The starting design is a nanobody (VHH) modelled against a non-specific lipid-transfer protein from Malpighiales, where it sits across a helical face and an adjoining loop.

Target sequence: MGKRVMMGFWAFGLIVLLMSSAKTVHGITCGGALIALQPCLSFLVGIDPSPDASCCQAVASINQQANTKEIRQQLCQCFKQSGSSFGVQPEKAKQIPDLCHVQVPVPIDPNVDCST

Starting nanobody: EVQLVESGGGLVQPGGSLTLSCAASGFTVGSVIMAWYRQAPGKKRELVAGINTGGETGYADSVKGRFTISRDNAKNSVYLQMNSLRAEDTAVYYCAALVMVSTPGGIRLQYWGQGTLVTVSS

In silico complex, binder last:
């Protein structure tokens, strides 16, 4: 009697871990997205010369979740309303796609038009 | 309990200098990003300067080259040296920790000082 249960247990555990990660990323309200982007704040306000790995990881995670027009527009409005109160510099926000190697980010620019 | 207490504001002539202090209690200033904001009458609050946990600093364009932020971990304090002051630097200056918190009114920075007034006038 071969013990195939251990292999199934490993595969089940990996699925749970992936679902937990996806759920953490999917539990995004405006507040949740802003908290997730906190590692980017020092770059966006002009303190750090470049975004760190935590910042870029957060951007990629949010971009992955923003897979519909409706979600992208909601997050765009959220970031636009909140970014000016924290002092986000538009020129820093524009650099995030290139510096983080993200091709279609949700805009975090306080001057962006969220209708597009 | 976390507190940030600003001091050092006052009346100064154009071209003068002033040093603001921010004494923190309830946390270590070296463990978070610290910043100075200012709010002039009738204007929105704006970021002036910040210092990260590694000691890197950043400044608003309007103050770059004139203002210097620094941190003294032994005194658990952050400072803003303001040189070559201009009338447009007149504002209430606030010390803040860049820590976001969720409130019923939205996301905001959790820790702010009470502010210290700087008036630049001849």
């Amino acid at each position: 009697m071969g013990k195939r249960v251990m292999m199934g247990f490993w595969a089940f555990g990996l699925i749970v871990l992936l679902m937990s990660s996806a759920k953490t990323v999917h539990g995004i309200t405006c507040g949740g997205a802003l908290i997730a982007l906190q590692p980017c704040l020092s770059f966006l306000v002009g303190i750090d010369p470049s975004p760190d790995a935590s910042c870029c990881q957060a951007v990629a995670s949010i971009n992955q979740q923003a897979n519909t027009k409706e979600i992208r527009q909601q997050l765009c409005q959220c970031f636009k309303q909140s970014g000016s109160s924290f002092g986000v510099q538009p020129e820093k926000a524009k650099q995030i796609p290139d510096l983080c190697h993200v091709q279609v980010p949700v805009p975090i620019d306080p001057n962006v038009d969220c209708s597009t | 309990e976390v507190q940030l207490v600003e001091s050092g504001g006052g009346l100064v002539q154009p071209g003068g200098s002033l040093t603001l202090s921010c004494a923190a209690s309830g946390f270590t200033v070296g463990s978070v990003i610290m910043a100075w904001y200012r709010q002039a009458p009738g204007k929105k609050r704006e970021l002036v300067a910040g210092i990260n946990t590694g000691g890197e600093t950043g400044y608003a364009d309007s103050v770059k080259g004139r203002f210097t932020i620094s941190r003294d971990n032994a005194k658990n304090s952050v400072y803003l040296q303001m040189n070559s002051l201009r009338a447009e630097d007149t504002a209430v200056y606030y010390c803040a920790a860049l820590v976001m918190v969720s409130t019923p009114g939205g996301i905001r920075l959790q820790y702010w000082g009470q502010g210290t007034l700087v008036t630049v006038s001849s």

Every structure here is predicted, and every outcome is inferred from those predictions rather than measured. Numbering runs sequentially along each chain, not by an antibody scheme, and residues belong to the binder unless marked as the target's.

CDR3 covers the helices. I107 lies against target G31, L34 and I35, while L98 and M100 touch target L41 and make backbone hydrogen bonds to target Q38. M100, L109 and framework Y37 surround target F86, with Y37 also bonding to its backbone. I33 rests on target S42, and L47 on target V45. At the loop, CDR2 residue N52 touches target I47 and hydrogen-bonds to target D48, whose negative charge lies close to that of binder E56.

T57->I + G58->F + L98->K is predicted to be deleterious relative to the start, which remains the reference. The mutant has no reliable pose to interpret. Plausibly, lysine is a poor replacement for a leucine lying against hydrophobic target L41, though phenylalanine could also crowd target G46 and I47.

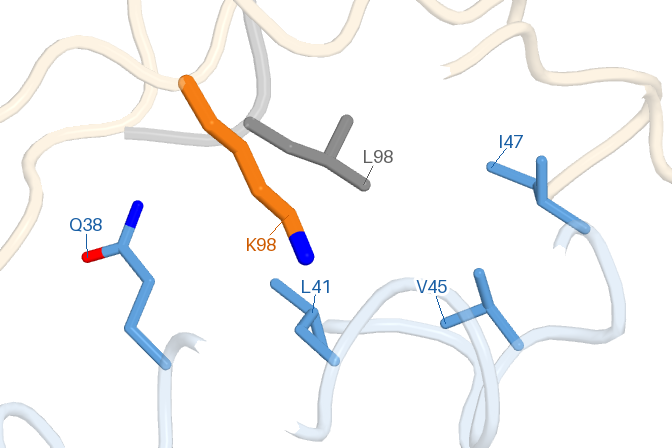
L98->K is overlaid on the earlier pose near target Q38, L41, V45 and I47, with the old side chain gray, the new one orange and target residues blue. Dashes in these pictures mark polar contacts in a single prediction; some don't hold up in repeat predictions, and the text doesn't count them.

With E56->N + S102->R + Q110->G, predicted binding is much stronger. N56 removes the like charge beside target D48, and R102 grazes target G31, G32 and I35. G110 hardly touches target F86, but L98 and framework W112 now pack on that ring. Less repulsion and more room around the ring are both likely contributors, although neither is isolated. This mutant becomes the reference.

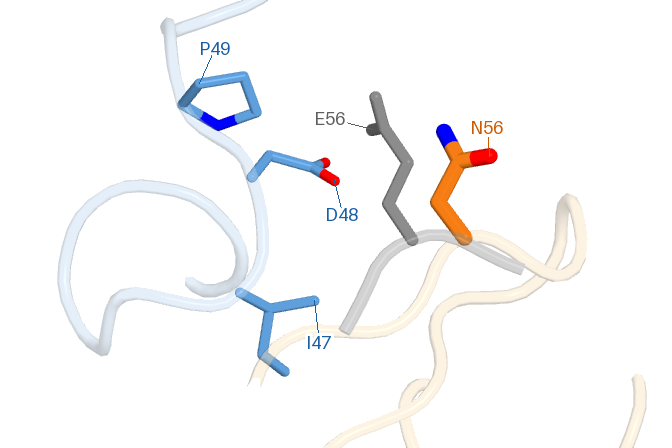
E56->N is shown beside target I47, D48 and P49.

N52->K + L98->H + R102->T weakens predicted binding. K52 forms a salt bridge with target D48, and H98 contacts target L41, V45 and F86. However, framework Y37 and R45 lose their hydrogen bonds to the backbone of target F86 and S85, respectively, and T102 makes no lasting contact. These losses may outweigh the new charge pair.

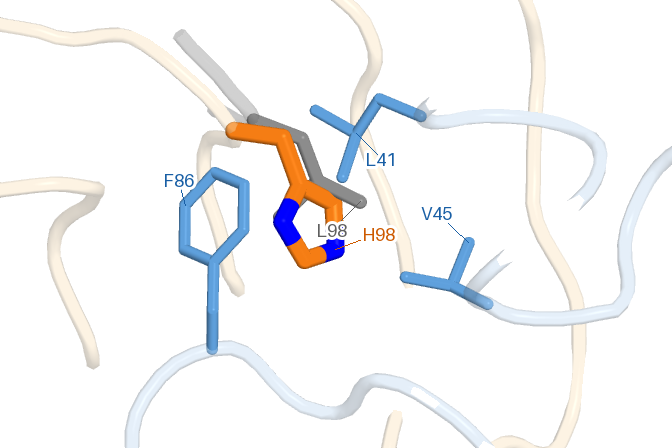
L98->H is shown with target L41, V45 and F86.

N52->L + L98->F + R102->Y is predicted to be strongly deleterious, and no dependable pose emerges. Leucine cannot keep the side-chain hydrogen bond from N52 to target D48, and a rigid ring at 98 may not fit beside target F86.

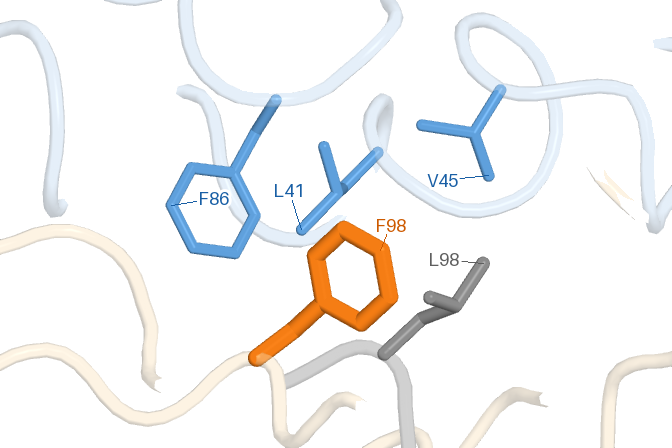
L98->F appears alongside target L41, V45 and F86.

For I33->Y + G50->M + L109->H, predicted binding is much weaker. The binder's placement is uncertain, so any explanation rests on the old contacts. I33 fits against target L41 and S42, and G50 lies near target I47, where larger side chains may clash. Histidine also replaces a leucine that packs on target S82, S85 and F86.

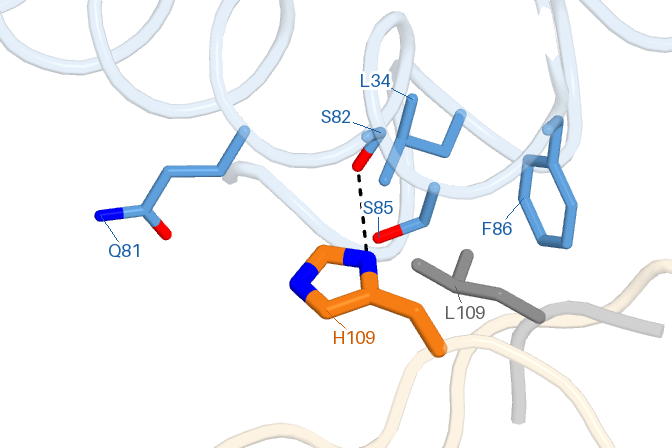
L109->H is drawn among target L34, Q81, S82, S85 and F86.

G58->T + R102->K + L109->F is predicted to be neutral. T58 adds a hydrogen bond to the backbone of target G46, F109 extends to target L34, and K102 stays peripheral. Meanwhile M100 loses target F86, so the mutant may simply trade one contact for another. The reference is unchanged.

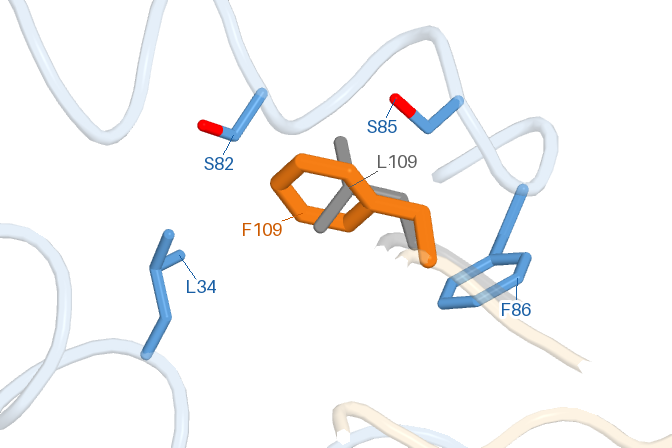
L109->F is shown with target L34, S82, S85 and F86.

N52->S + L109->W + G110->L makes predicted binding much weaker. In this mutant, S52 misses the hydrogen bond to target D48. W109 and L110 both contact target F86, but M100 loses target L41 and F86, and R45 loses its bond to target S85. The added bulk seems to displace existing packing.

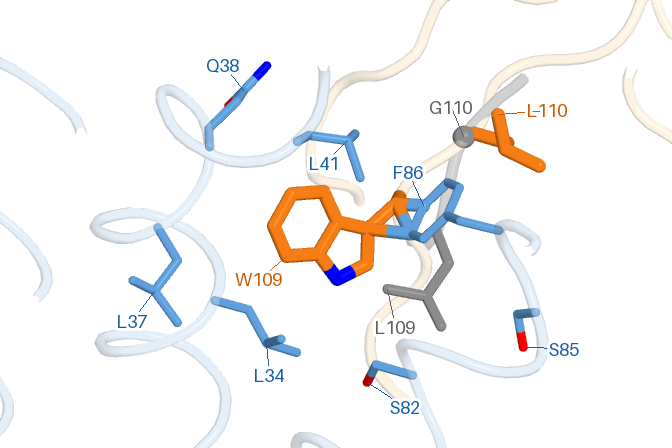
L109->W + G110->L is drawn with target residues including L34, L41, S82 and F86.

Predicted binding is essentially unchanged by V99->L + R102->Y + L109->Q, so none of these is carried forward. Q109 hydrogen-bonds to target S82 while still lying against target F86, suggesting that this site accepts a polar tip. Y102 packs on target I35, L99 remains marginal, and M100 loses target L41.

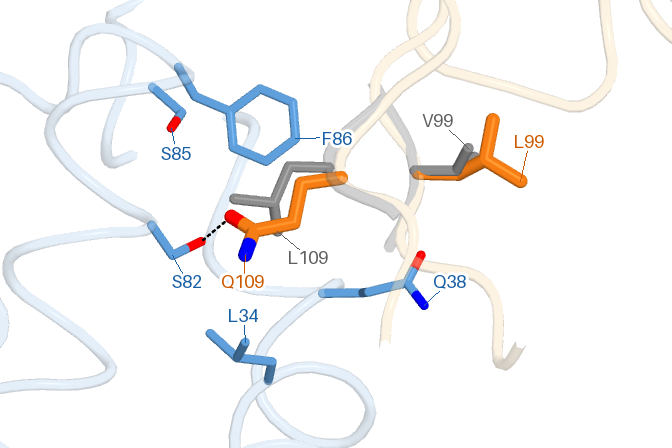
L109->Q + V99->L appears with target L34, Q38, S82, S85 and F86.

L98->G + M100->I + I107->P is predicted to be neutral, and the reference stands. G98 gives up packing on target F86 but bonds to target Q38 through its backbone. I100 contacts target L34 and I35, and P107 shifts to target C30 and G31. I33 now reaches target F86, perhaps compensating for the missing leucine.

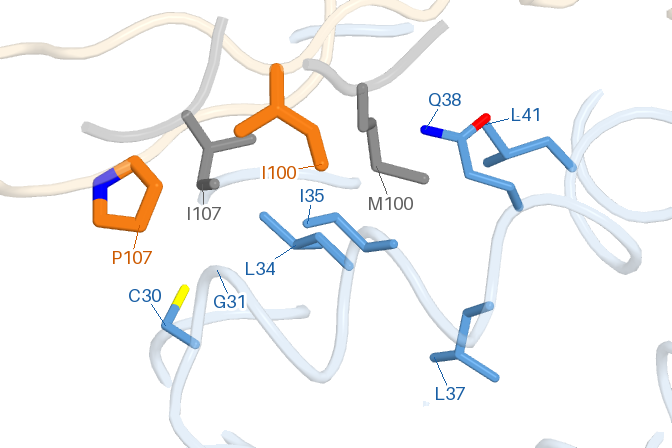
M100->I + I107->P is shown near target C30, G31, L34, I35 and Q38.

N52->S + M100->I + L109->Q is predicted to be beneficial and becomes the reference. Here S52 keeps the hydrogen bond to target D48. Branched I100 exchanges target L41 for I35 while retaining target L34, Q38 and F86, and Q109 bonds to target S82. Each substitution has already appeared in a mutant that brought no gain, so their value seems to depend on the accompanying changes.

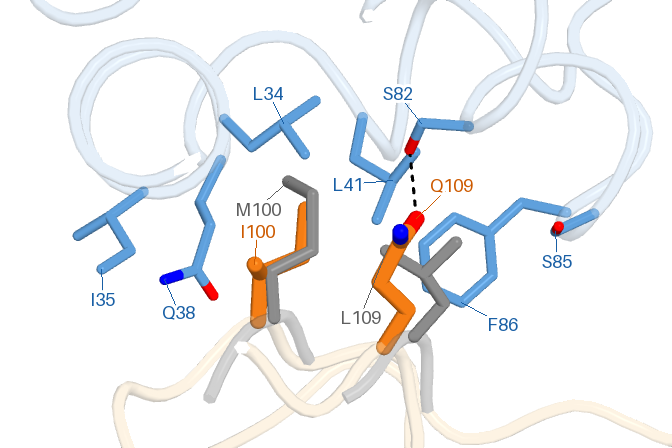
M100->I + L109->Q is drawn against target L34, I35, Q38, S82 and F86.

With T57->Y + V101->W + G110->W, predicted binding is weaker. Y57 and W101 only skim the target. W110 lies on target S85 and F86, while Y37 and W112 lose their packing on that ring, as though the new side chain competes with the framework for it.

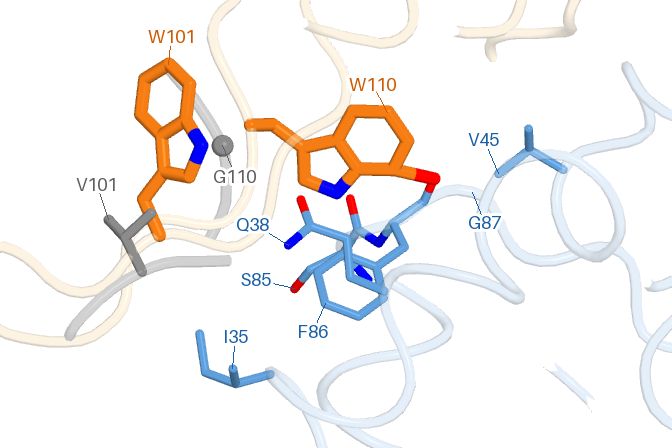
G110->W + V101->W is shown with target residues including I35, Q38, S85 and F86.

T57->I + G58->A + I100->V leaves predicted binding about the same and is not retained. V100 makes the same contacts as isoleucine, so a smaller branched side chain appears sufficient. A58 gains packing on target I47, and I57 has no persistent partner.

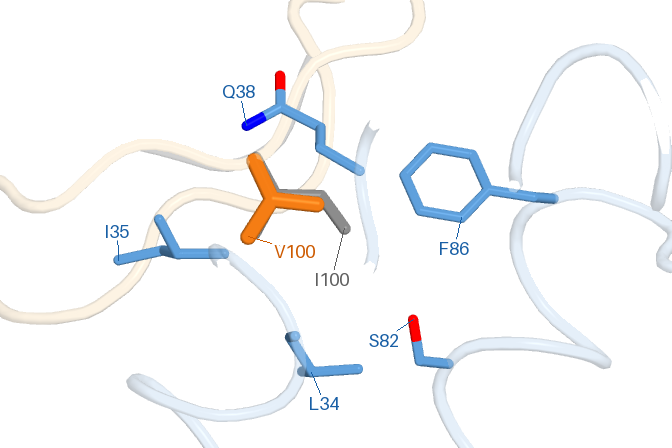
I100->V appears among target L34, I35, Q38, S82 and F86.

I51->Y + T57->F + G110->Q is predicted to be deleterious. The two aromatics only brush target I47. The restored glutamine hydrogen-bonds to target S85, yet Y37 and W112 again lose their packing on target F86. The repeated pattern suggests that a side chain at 110 costs more than its own contacts return.

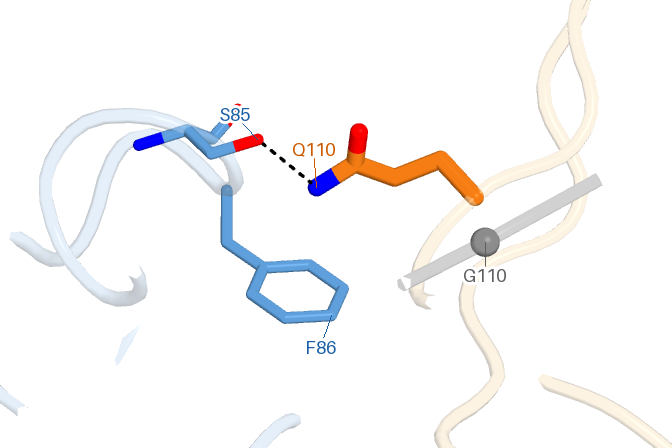
G110->Q is shown beside target S85 and F86.

L98->E + I100->L + G110->E gives much weaker predicted binding, with no trustworthy pose. Two carboxylates would sit near target F86, where shedding water without a charged partner is probably costly. The effect of leucine at 100 cannot be separated from theirs.

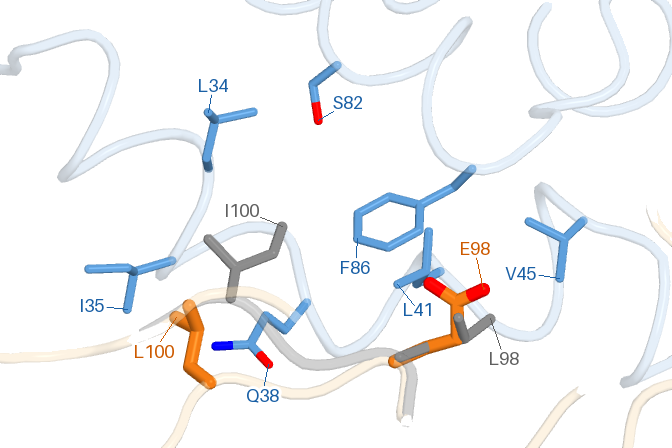
I100->L + L98->E is overlaid on the earlier pose near target L34, I35, Q38, L41 and F86.

I33->V + G50->N + I107->V is predicted to be strongly deleterious. The shorter V33 loses the packing on target L41 and S42. N50 bonds to target S42 and contacts target I47, but S52 and N56 both lose their hydrogen bonds to target D48. V107 still touches target G31, which points suspicion toward the other two substitutions.

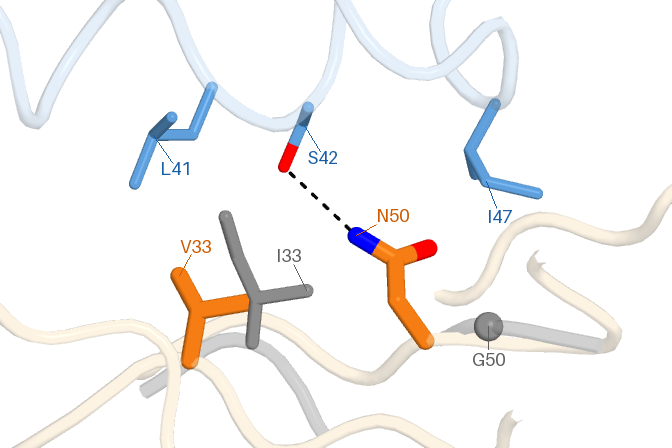
I33->V + G50->N is drawn with target L41, S42 and I47.

G58->A + V99->I + I107->V is predicted to be neutral, leaving the reference in place. A58 rests on target I47, V107 on target G31 and I35, and I99 stays at the margin. Valine at 107 thus appears tolerable.

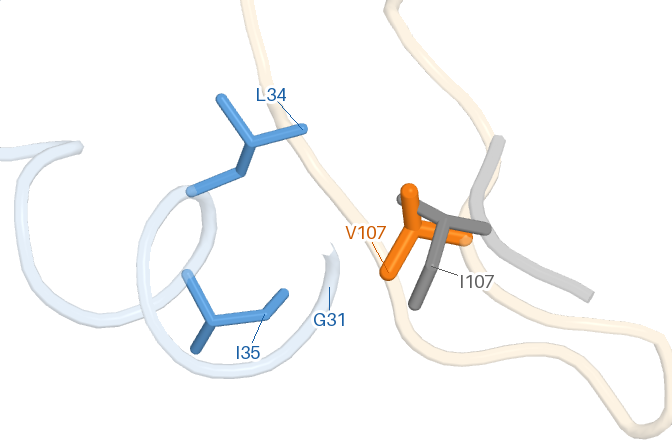
I107->V is shown near target G31, L34 and I35.

The best design overall carries N52->S + E56->N + M100->I + S102->R + L109->Q + Q110->G. Its interface is modelled with confidence, and its predicted binding is much stronger than that of the start.

Final nanobody: EVQLVESGGGLVQPGGSLTLSCAASGFTVGSVIMAWYRQAPGKKRELVAGISTGGNTGYADSVKGRFTISRDNAKNSVYLQMNSLRAEDTAVYYCAALVIVRTPGGIRQGYWGQGTLVTVSS

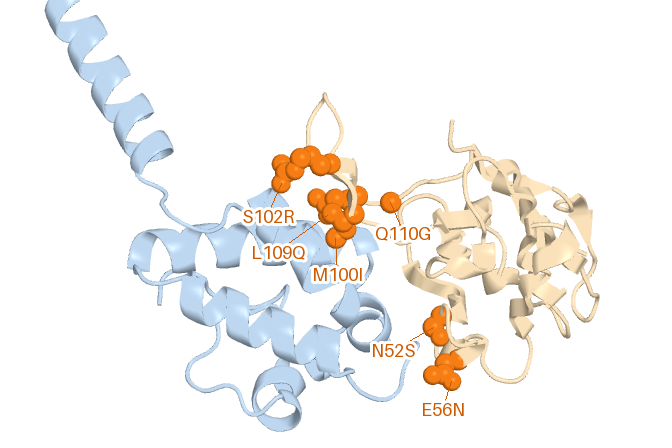
The whole final complex shows the target in pale blue and the binder in pale orange, with side chains that differ from the start as orange spheres.

Against this target, the predictions favor a binder that encloses target F86 with Y37, L98, I100, Q109 and W112, with glycine at 110 apparently leaving them room. Position 100 suits a branched hydrophobic residue, isoleucine or valine, that covers target L34 and I35 while its backbone bonds to target Q38. Position 109 accepts leucine or phenylalanine, or glutamine with an added hydrogen bond to target S82. Near target D48, the preference is for small, uncharged hydrogen-bond donors at 52 and 56. I33, against target L41 and S42, and G50 are best kept, although they only ever change together. Positions 58, 99, 102 and 107 allow some variety.

The predictions disfavor an acid beside target D48, charged or aromatic residues at 98, and large side chains at 110. These lessons are inferred from combined substitutions, but one pattern recurs: new contacts bring no predicted gain when the existing ones around target F86 or D48 are lost.